# Designing a nanobody against a Por secretion system sorting domain

The target is a Por secretion system C-terminal sorting domain protein from Prevotellaceae.

Target sequence: MNEIPKSNEAEISFSQNILRITGGVGQVVYIYNVTGVCVMSMRVDSNDKRFDLNLHRGCYIVKVGKTVRKISVY

Starting nanobody, numbered sequentially: QVQLVESGGGLVQPGGSLRLSCAASGFSIGKYLTGWYRQAPGKQRELVARFFDEDVIAYADSVKGRFTISGDNAKNTVYLQMNSLKPEDTAVYYCNALDPYGPPPGGTYQYWGQGTQVTVSS

All structures and binding changes here are computed predictions, and no measurement confirms them.

## 1. Leu98→Asn + Tyr101→Val + Gln110→Asn

Do these CDR3 replacements reduce predicted affinity?

Result: Yes, it seems to decrease. Neither the starting design nor this mutant, with its smaller side chains, docks reliably, so contacts cannot explain why.

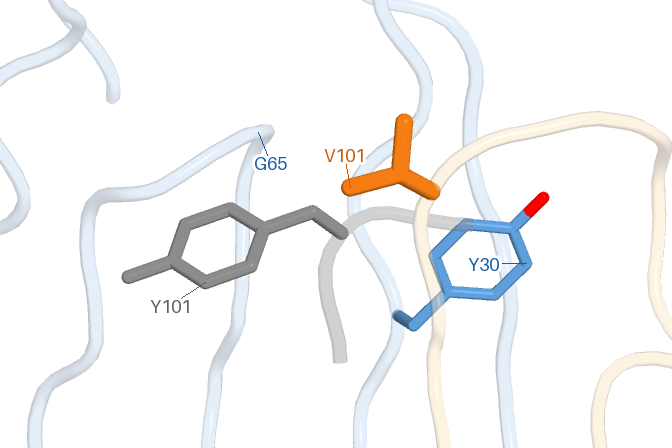
Tyr101→Val near target Tyr30 and Gly65, with the old side chain gray, the new one orange and target residues blue. Throughout, dashed lines are the polar contacts of just the one model drawn; the text counts only contacts that most of the models share.

## 2. Leu33→Phe + Gly102→Tyr + Thr108→Asn

Which is predicted to bind more tightly, this mutant or the running best?

Result: The running best. The added aromatic rings in CDR1 and CDR3 leave the binding mode unresolved.

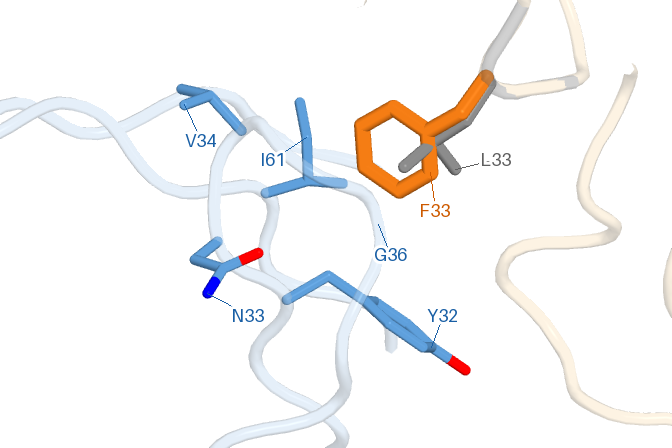
Leu33→Phe near target Tyr32, Val34 and Ile61.

## 3. Phe52→Ser + Tyr101→Lys + Gly107→Arg

What is the net effect on predicted binding?

Result: A net loss. CDR2 gives up a ring and CDR3 trades another for positive charge, with no dependable complex to interpret.

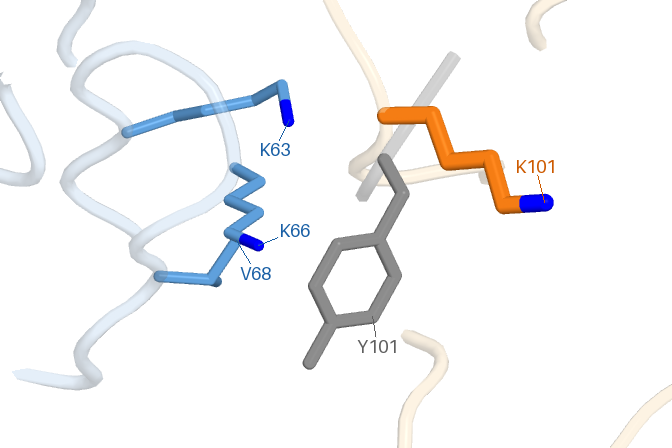
Tyr101→Lys near target Lys63, Lys66 and Val68.

## 4. Leu33→Lys

Does this CDR1 replacement lower predicted affinity?

Result: Yes, it appears to fall. Docking stays uncertain, but as the sole change it suggests that leucine suits this position better than lysine.

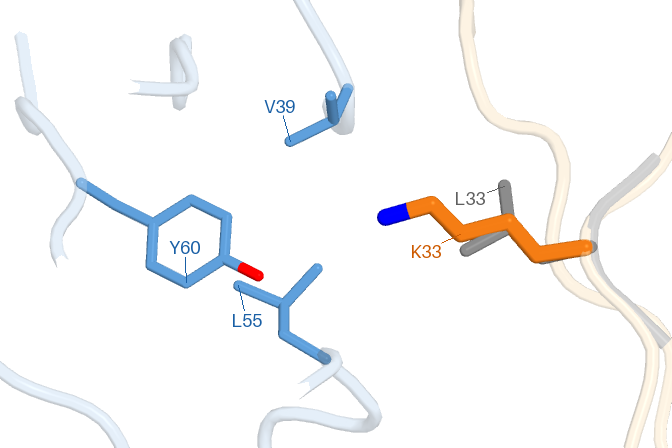
Leu33→Lys near target Val39, Leu55 and Tyr60.

## 5. Leu98→Arg + Tyr101→Thr + Gly107→Asp

Is this mutant or the running best the tighter binder in prediction?

Result: The running best. The more polar CDR3 still finds no definite place on the target.

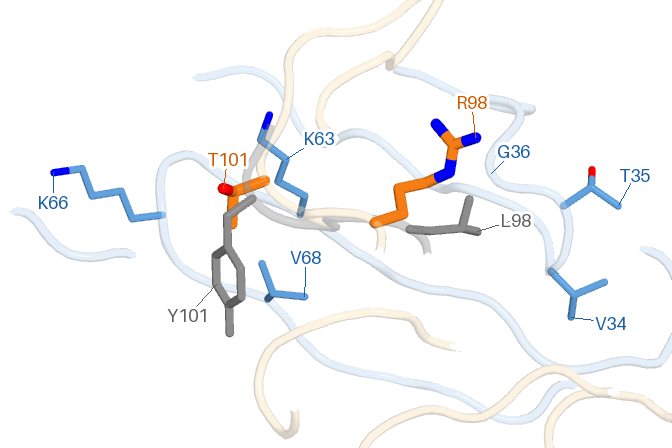
Leu98→Arg and Tyr101→Thr near target Val34, Thr35, Lys63 and Val68.

## 6. Phe52→Ser + Leu98→Lys + Tyr101→Phe

How does computed binding change overall?

Result: It weakens. Two hydrophobic side chains turn polar and a tyrosine loses its hydroxyl, but the placement is too doubtful to reveal a cause.

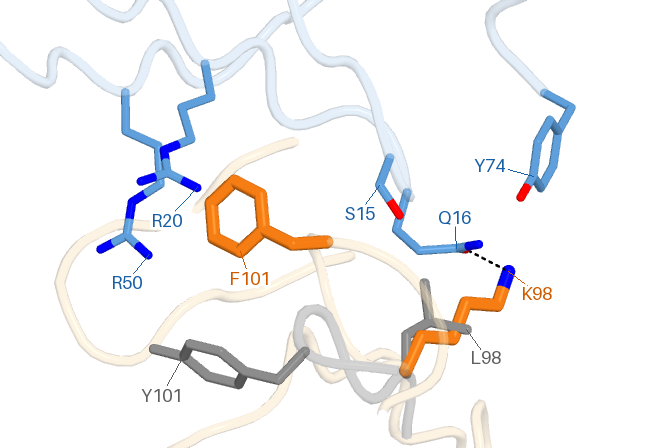
Leu98→Lys and Tyr101→Phe near target Gln16, Arg20 and Tyr74.

## 7. Tyr101→Arg + Gly102→Ile + Pro105→Trp

Do these CDR3 replacements reduce predicted affinity?

Result: No, it seems steady. With neither design convincingly docked, the tie says little, and the starting sequence stays.

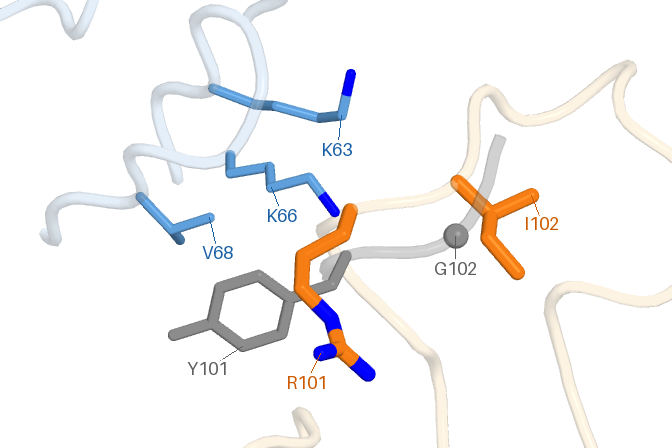
Tyr101→Arg and Gly102→Ile near target Lys63, Lys66 and Val68.

## 8. Arg50→Gly + Ile57→Val + Leu98→Phe

Which should bind more tightly, this mutant or the running best?

Result: The mutant is predicted to, and becomes the running best. A defined complex appears. Val57 in CDR2 rests against target Val34 and Cys59, while Phe98 in CDR3 meets target Tyr32 and Gly36.

Gly50 makes no lasting contact. Removing arginine may clear bulk and positive charge from a lysine-bearing surface, and the phenyl ring may suit the flat space over the target's glycine. No replacement can be credited individually.

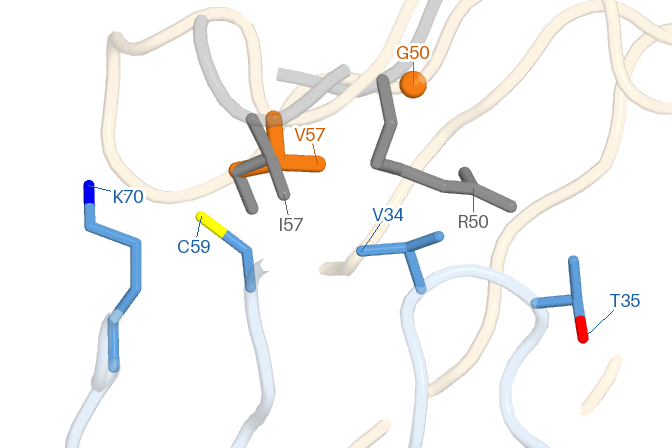
Arg50→Gly and Ile57→Val near target Val34, Thr35, Cys59 and Lys70.

## 9. Asp55→Tyr

What is the net effect of this CDR2 replacement on predicted binding?

Result: A net loss. Asp55 forms a salt bridge with target Lys70. Tyrosine lies against that lysine but offers no opposite charge, which probably explains the cost.

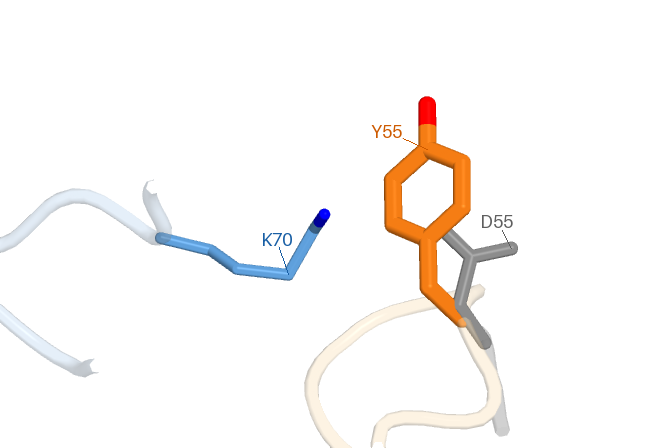
Asp55→Tyr beside target Lys70.

## 10. Phe52→Pro + Val57→Leu + Pro100→Lys

Do these replacements lower predicted affinity?

Result: Yes, it seems to drop, and the docking becomes unreliable. In the running best, Phe52 covers target Ile61, Val68 and Lys70, Val57 touches target Val34 and Cys59, and Pro100 touches target Val68. Disturbing these nonpolar contacts together plausibly undoes the fit.

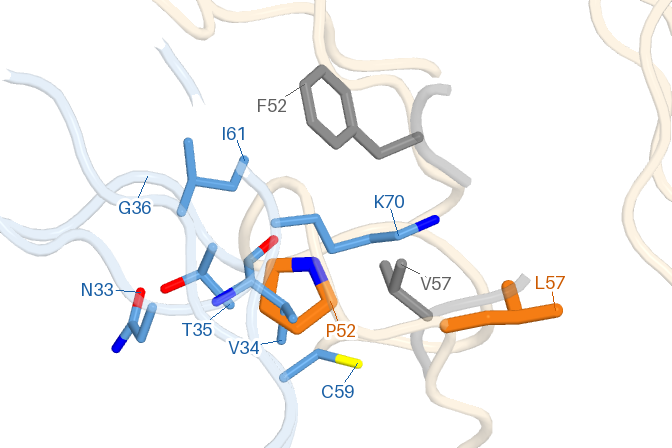
Phe52→Pro and Val57→Leu, overlaid on the earlier pose near target Val34, Cys59, Ile61 and Lys70.

## 11. Tyr109→Arg

Does prediction favor this CDR3 mutant or the running best for tighter binding?

Result: The mutant, which is carried forward. Tyr109 has no persistent partner, whereas arginine hydrogen-bonds to target Tyr32. Its long, flexible side chain may reach where the ring cannot.

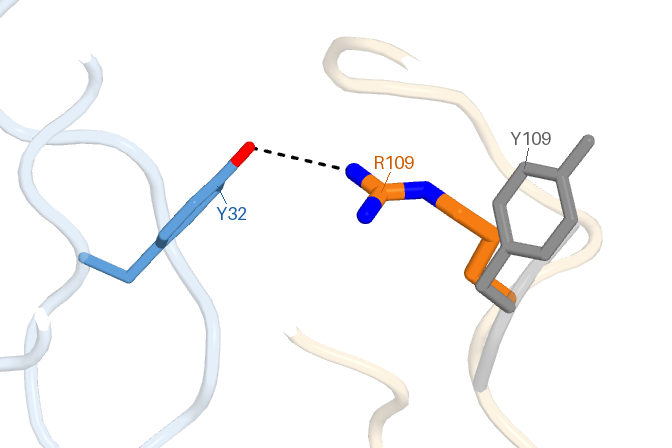
Tyr109→Arg beside target Tyr32.

## 12. Leu33→Ile + Val57→Ile + Phe98→Gln

What happens to computed binding overall?

Result: A large loss, with no trustworthy complex remaining. In the running best, Leu33 sits against target Val34 and Ile61, Val57 against target Val34 and Cys59, and Phe98 against target Tyr32 and Gly36. Swapping the ring for a polar amide is a reasonable suspect, although the isoleucines could also spoil the fit.

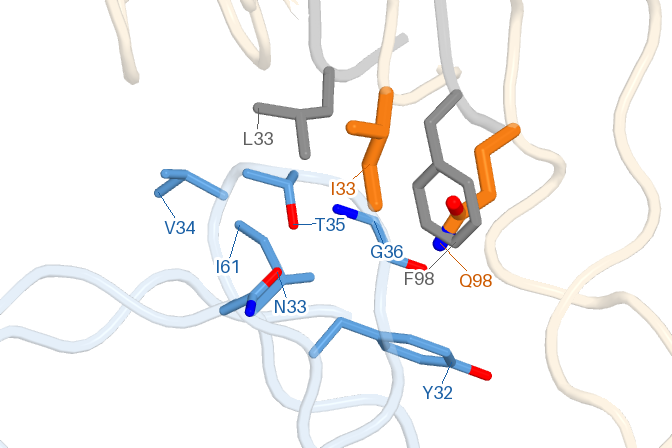
Leu33→Ile and Phe98→Gln near target Tyr32, Val34, Gly36 and Ile61.

## 13. Tyr101→Ser

Does this CDR3 replacement reduce predicted affinity?

Result: Yes, it appears to decrease. Tyrosine leans on target Val68, while serine only grazes that residue and target Lys63. It is probably too short to cover the same surface.

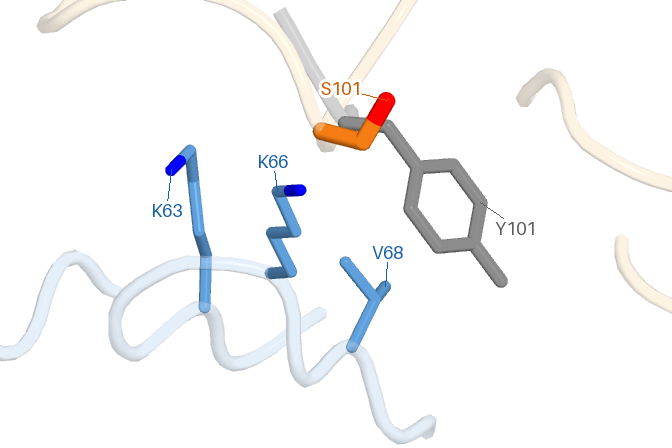
Tyr101→Ser near target Lys63, Lys66 and Val68.

## 14. Asp55→Glu

Which is expected to bind more tightly, this mutant or the running best?

Result: Neither; they look equivalent, and Asp55 stays for now. Both acids form the salt bridge with target Lys70. Together with the tyrosine mutant, this suggests that charge matters more here than exact length.

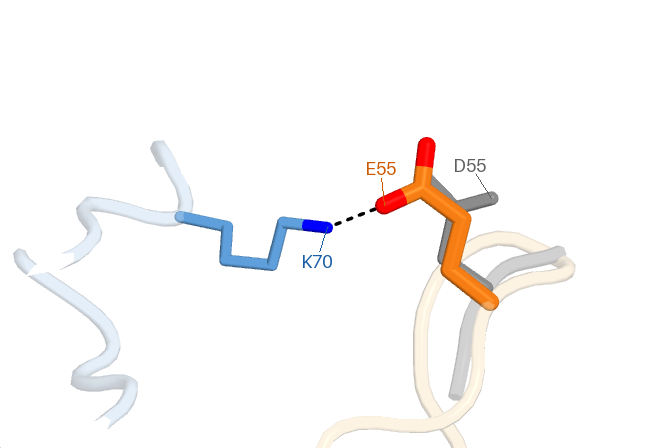
Asp55→Glu beside target Lys70.

## 15. Val57→Met + Pro105→Trp + Gln110→Asn

What is the net effect on predicted binding?

Result: Essentially none, so the running best stands. Met57 keeps valine's contacts and extends to target Ile61 and Lys70. However, Trp105 retains only target Tyr30, where proline also touches target Tyr32 and Cys38. The shorter Asn110 loses glutamine's hydrogen bond to the backbone of target Thr35. Gains and losses may cancel.

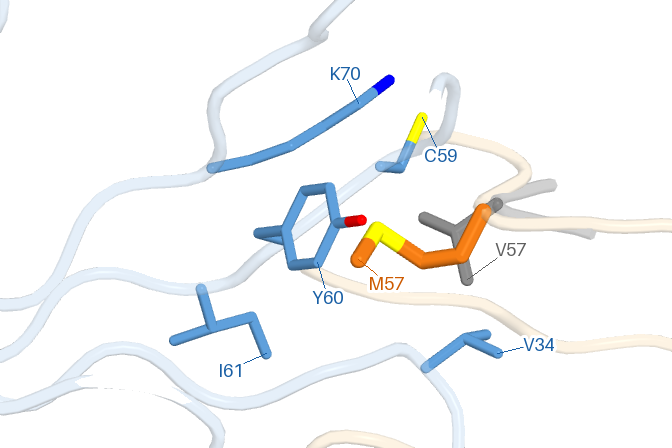
Val57→Met near target Val34, Cys59, Ile61 and Lys70.

## 16. Pro100→Leu

Does this CDR3 replacement lower predicted affinity?

Result: Yes, it seems to fall. Proline nestles against target Ile61 and Val68. Leucine keeps the former, exchanges the latter for target Tyr32, and adds a backbone hydrogen bond to target Lys63.

Elsewhere, binder Pro105 parts from target Cys38, and binder Gln110 loses its bond to target Thr35. Proline's rigidity may hold the wider loop in place.

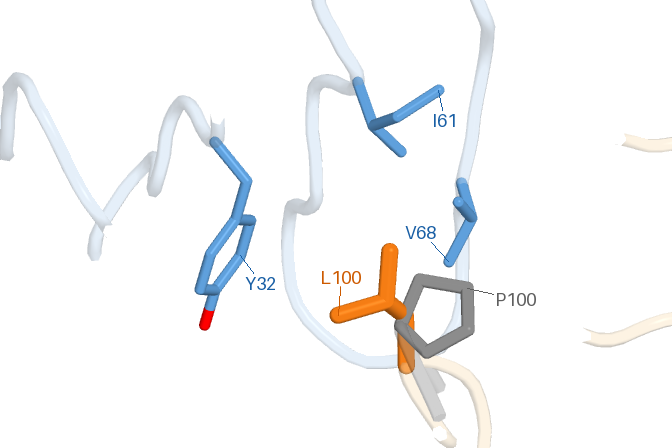
Pro100→Leu near target Tyr32, Ile61 and Val68.

## 17. Gly102→Asp

Is this CDR3 mutant or the running best predicted to bind more tightly?

Result: The running best, by a wide margin. Glycine's backbone hydrogen-bonds to target Lys63, which aspartate scarcely reaches despite its complementary charge. Binder Pro104 and Pro105 lose target Tyr30 and Cys38, respectively, although binder Thr108 gains target Tyr32. The docked loop may need a backbone shape that glycine adopts most easily.

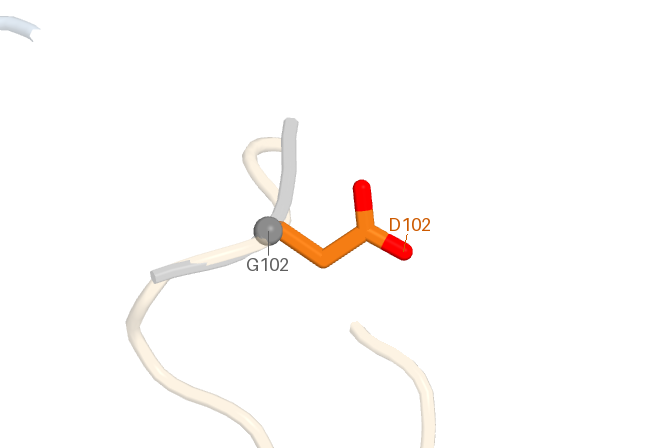
Gly102→Asp, with no target residue close enough to draw.

## 18. Lys31→Thr + Asp55→Glu + Pro103→Glu

How does predicted binding change overall?

Result: A net gain, and all three replacements are kept. In CDR3, Glu103 forms a salt bridge with target Lys63 where proline has no stable contact, although binder Pro105 loses target Tyr30 and Cys38.

Glu55 preserves the bridge to target Lys70 and makes little difference when tested alone. Neither residue at CDR1 position 31 engages the target consistently. The new bridge is the likeliest explanation, but no mutant isolates it.

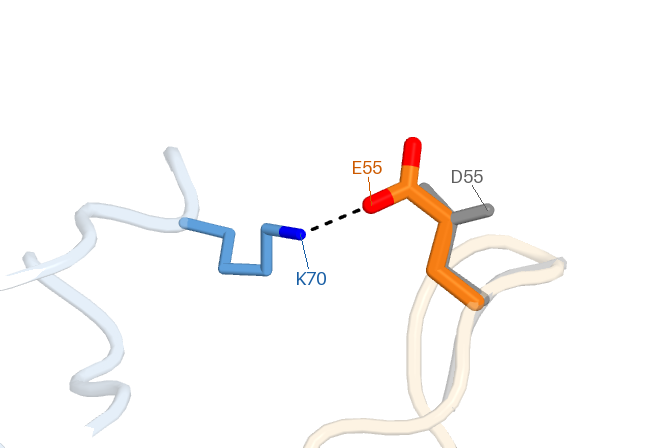
Asp55→Glu next to target Lys70.

## What this target wants from a binder

The best design overall is mutant 18: QVQLVESGGGLVQPGGSLRLSCAASGFSIGTYLTGWYRQAPGKQRELVAGFFDEEVVAYADSVKGRFTISGDNAKNTVYLQMNSLKPEDTAVYYCNAFDPYGEPPGGTRQYWGQGTQVTVSS

It carries Lys31→Thr + Arg50→Gly + Asp55→Glu + Ile57→Val + Leu98→Phe + Pro103→Glu + Tyr109→Arg. It has a confidently modelled interface and is predicted to bind far better than the start.

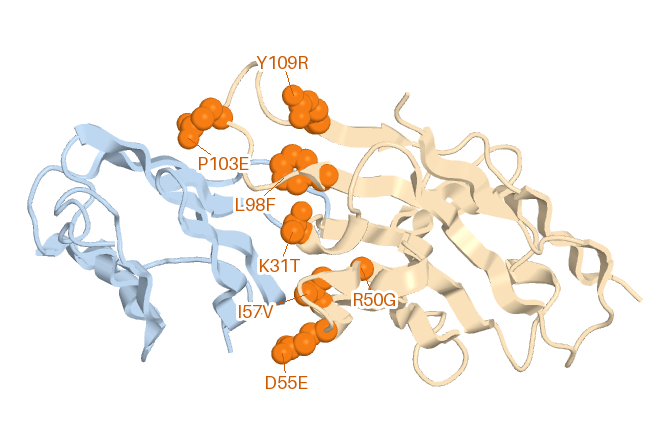
The final complex, with the target pale blue, the binder pale orange and side chains that differ from the start as orange spheres.

The predictions favor nonpolar coverage of target Val34, Cys59 and Ile61, supplied by binder Leu33, Phe52, Val57 and Ala58. Framework residues Tyr37 and Leu47 cover target Thr35. In CDR3, the ring of Phe98 lies over target Tyr32 and Gly36, Pro100 and Tyr101 cover target Val68, and Pro104 meets target Tyr30.

They also favor acids facing the target's lysines: Asp or Glu at binder position 55 for Lys70, and probably Glu at 103 for Lys63. Binder Arg109 improves predicted binding, though its hydrogen bond is not among the final contacts.

In the binder, the predictions argue against removing the charge at 55, putting lysine at 33, shrinking Tyr101 to serine, or replacing Pro100 or Gly102, which appear to shape CDR3. An acid seems useful only where the loop can present it without giving up that shape.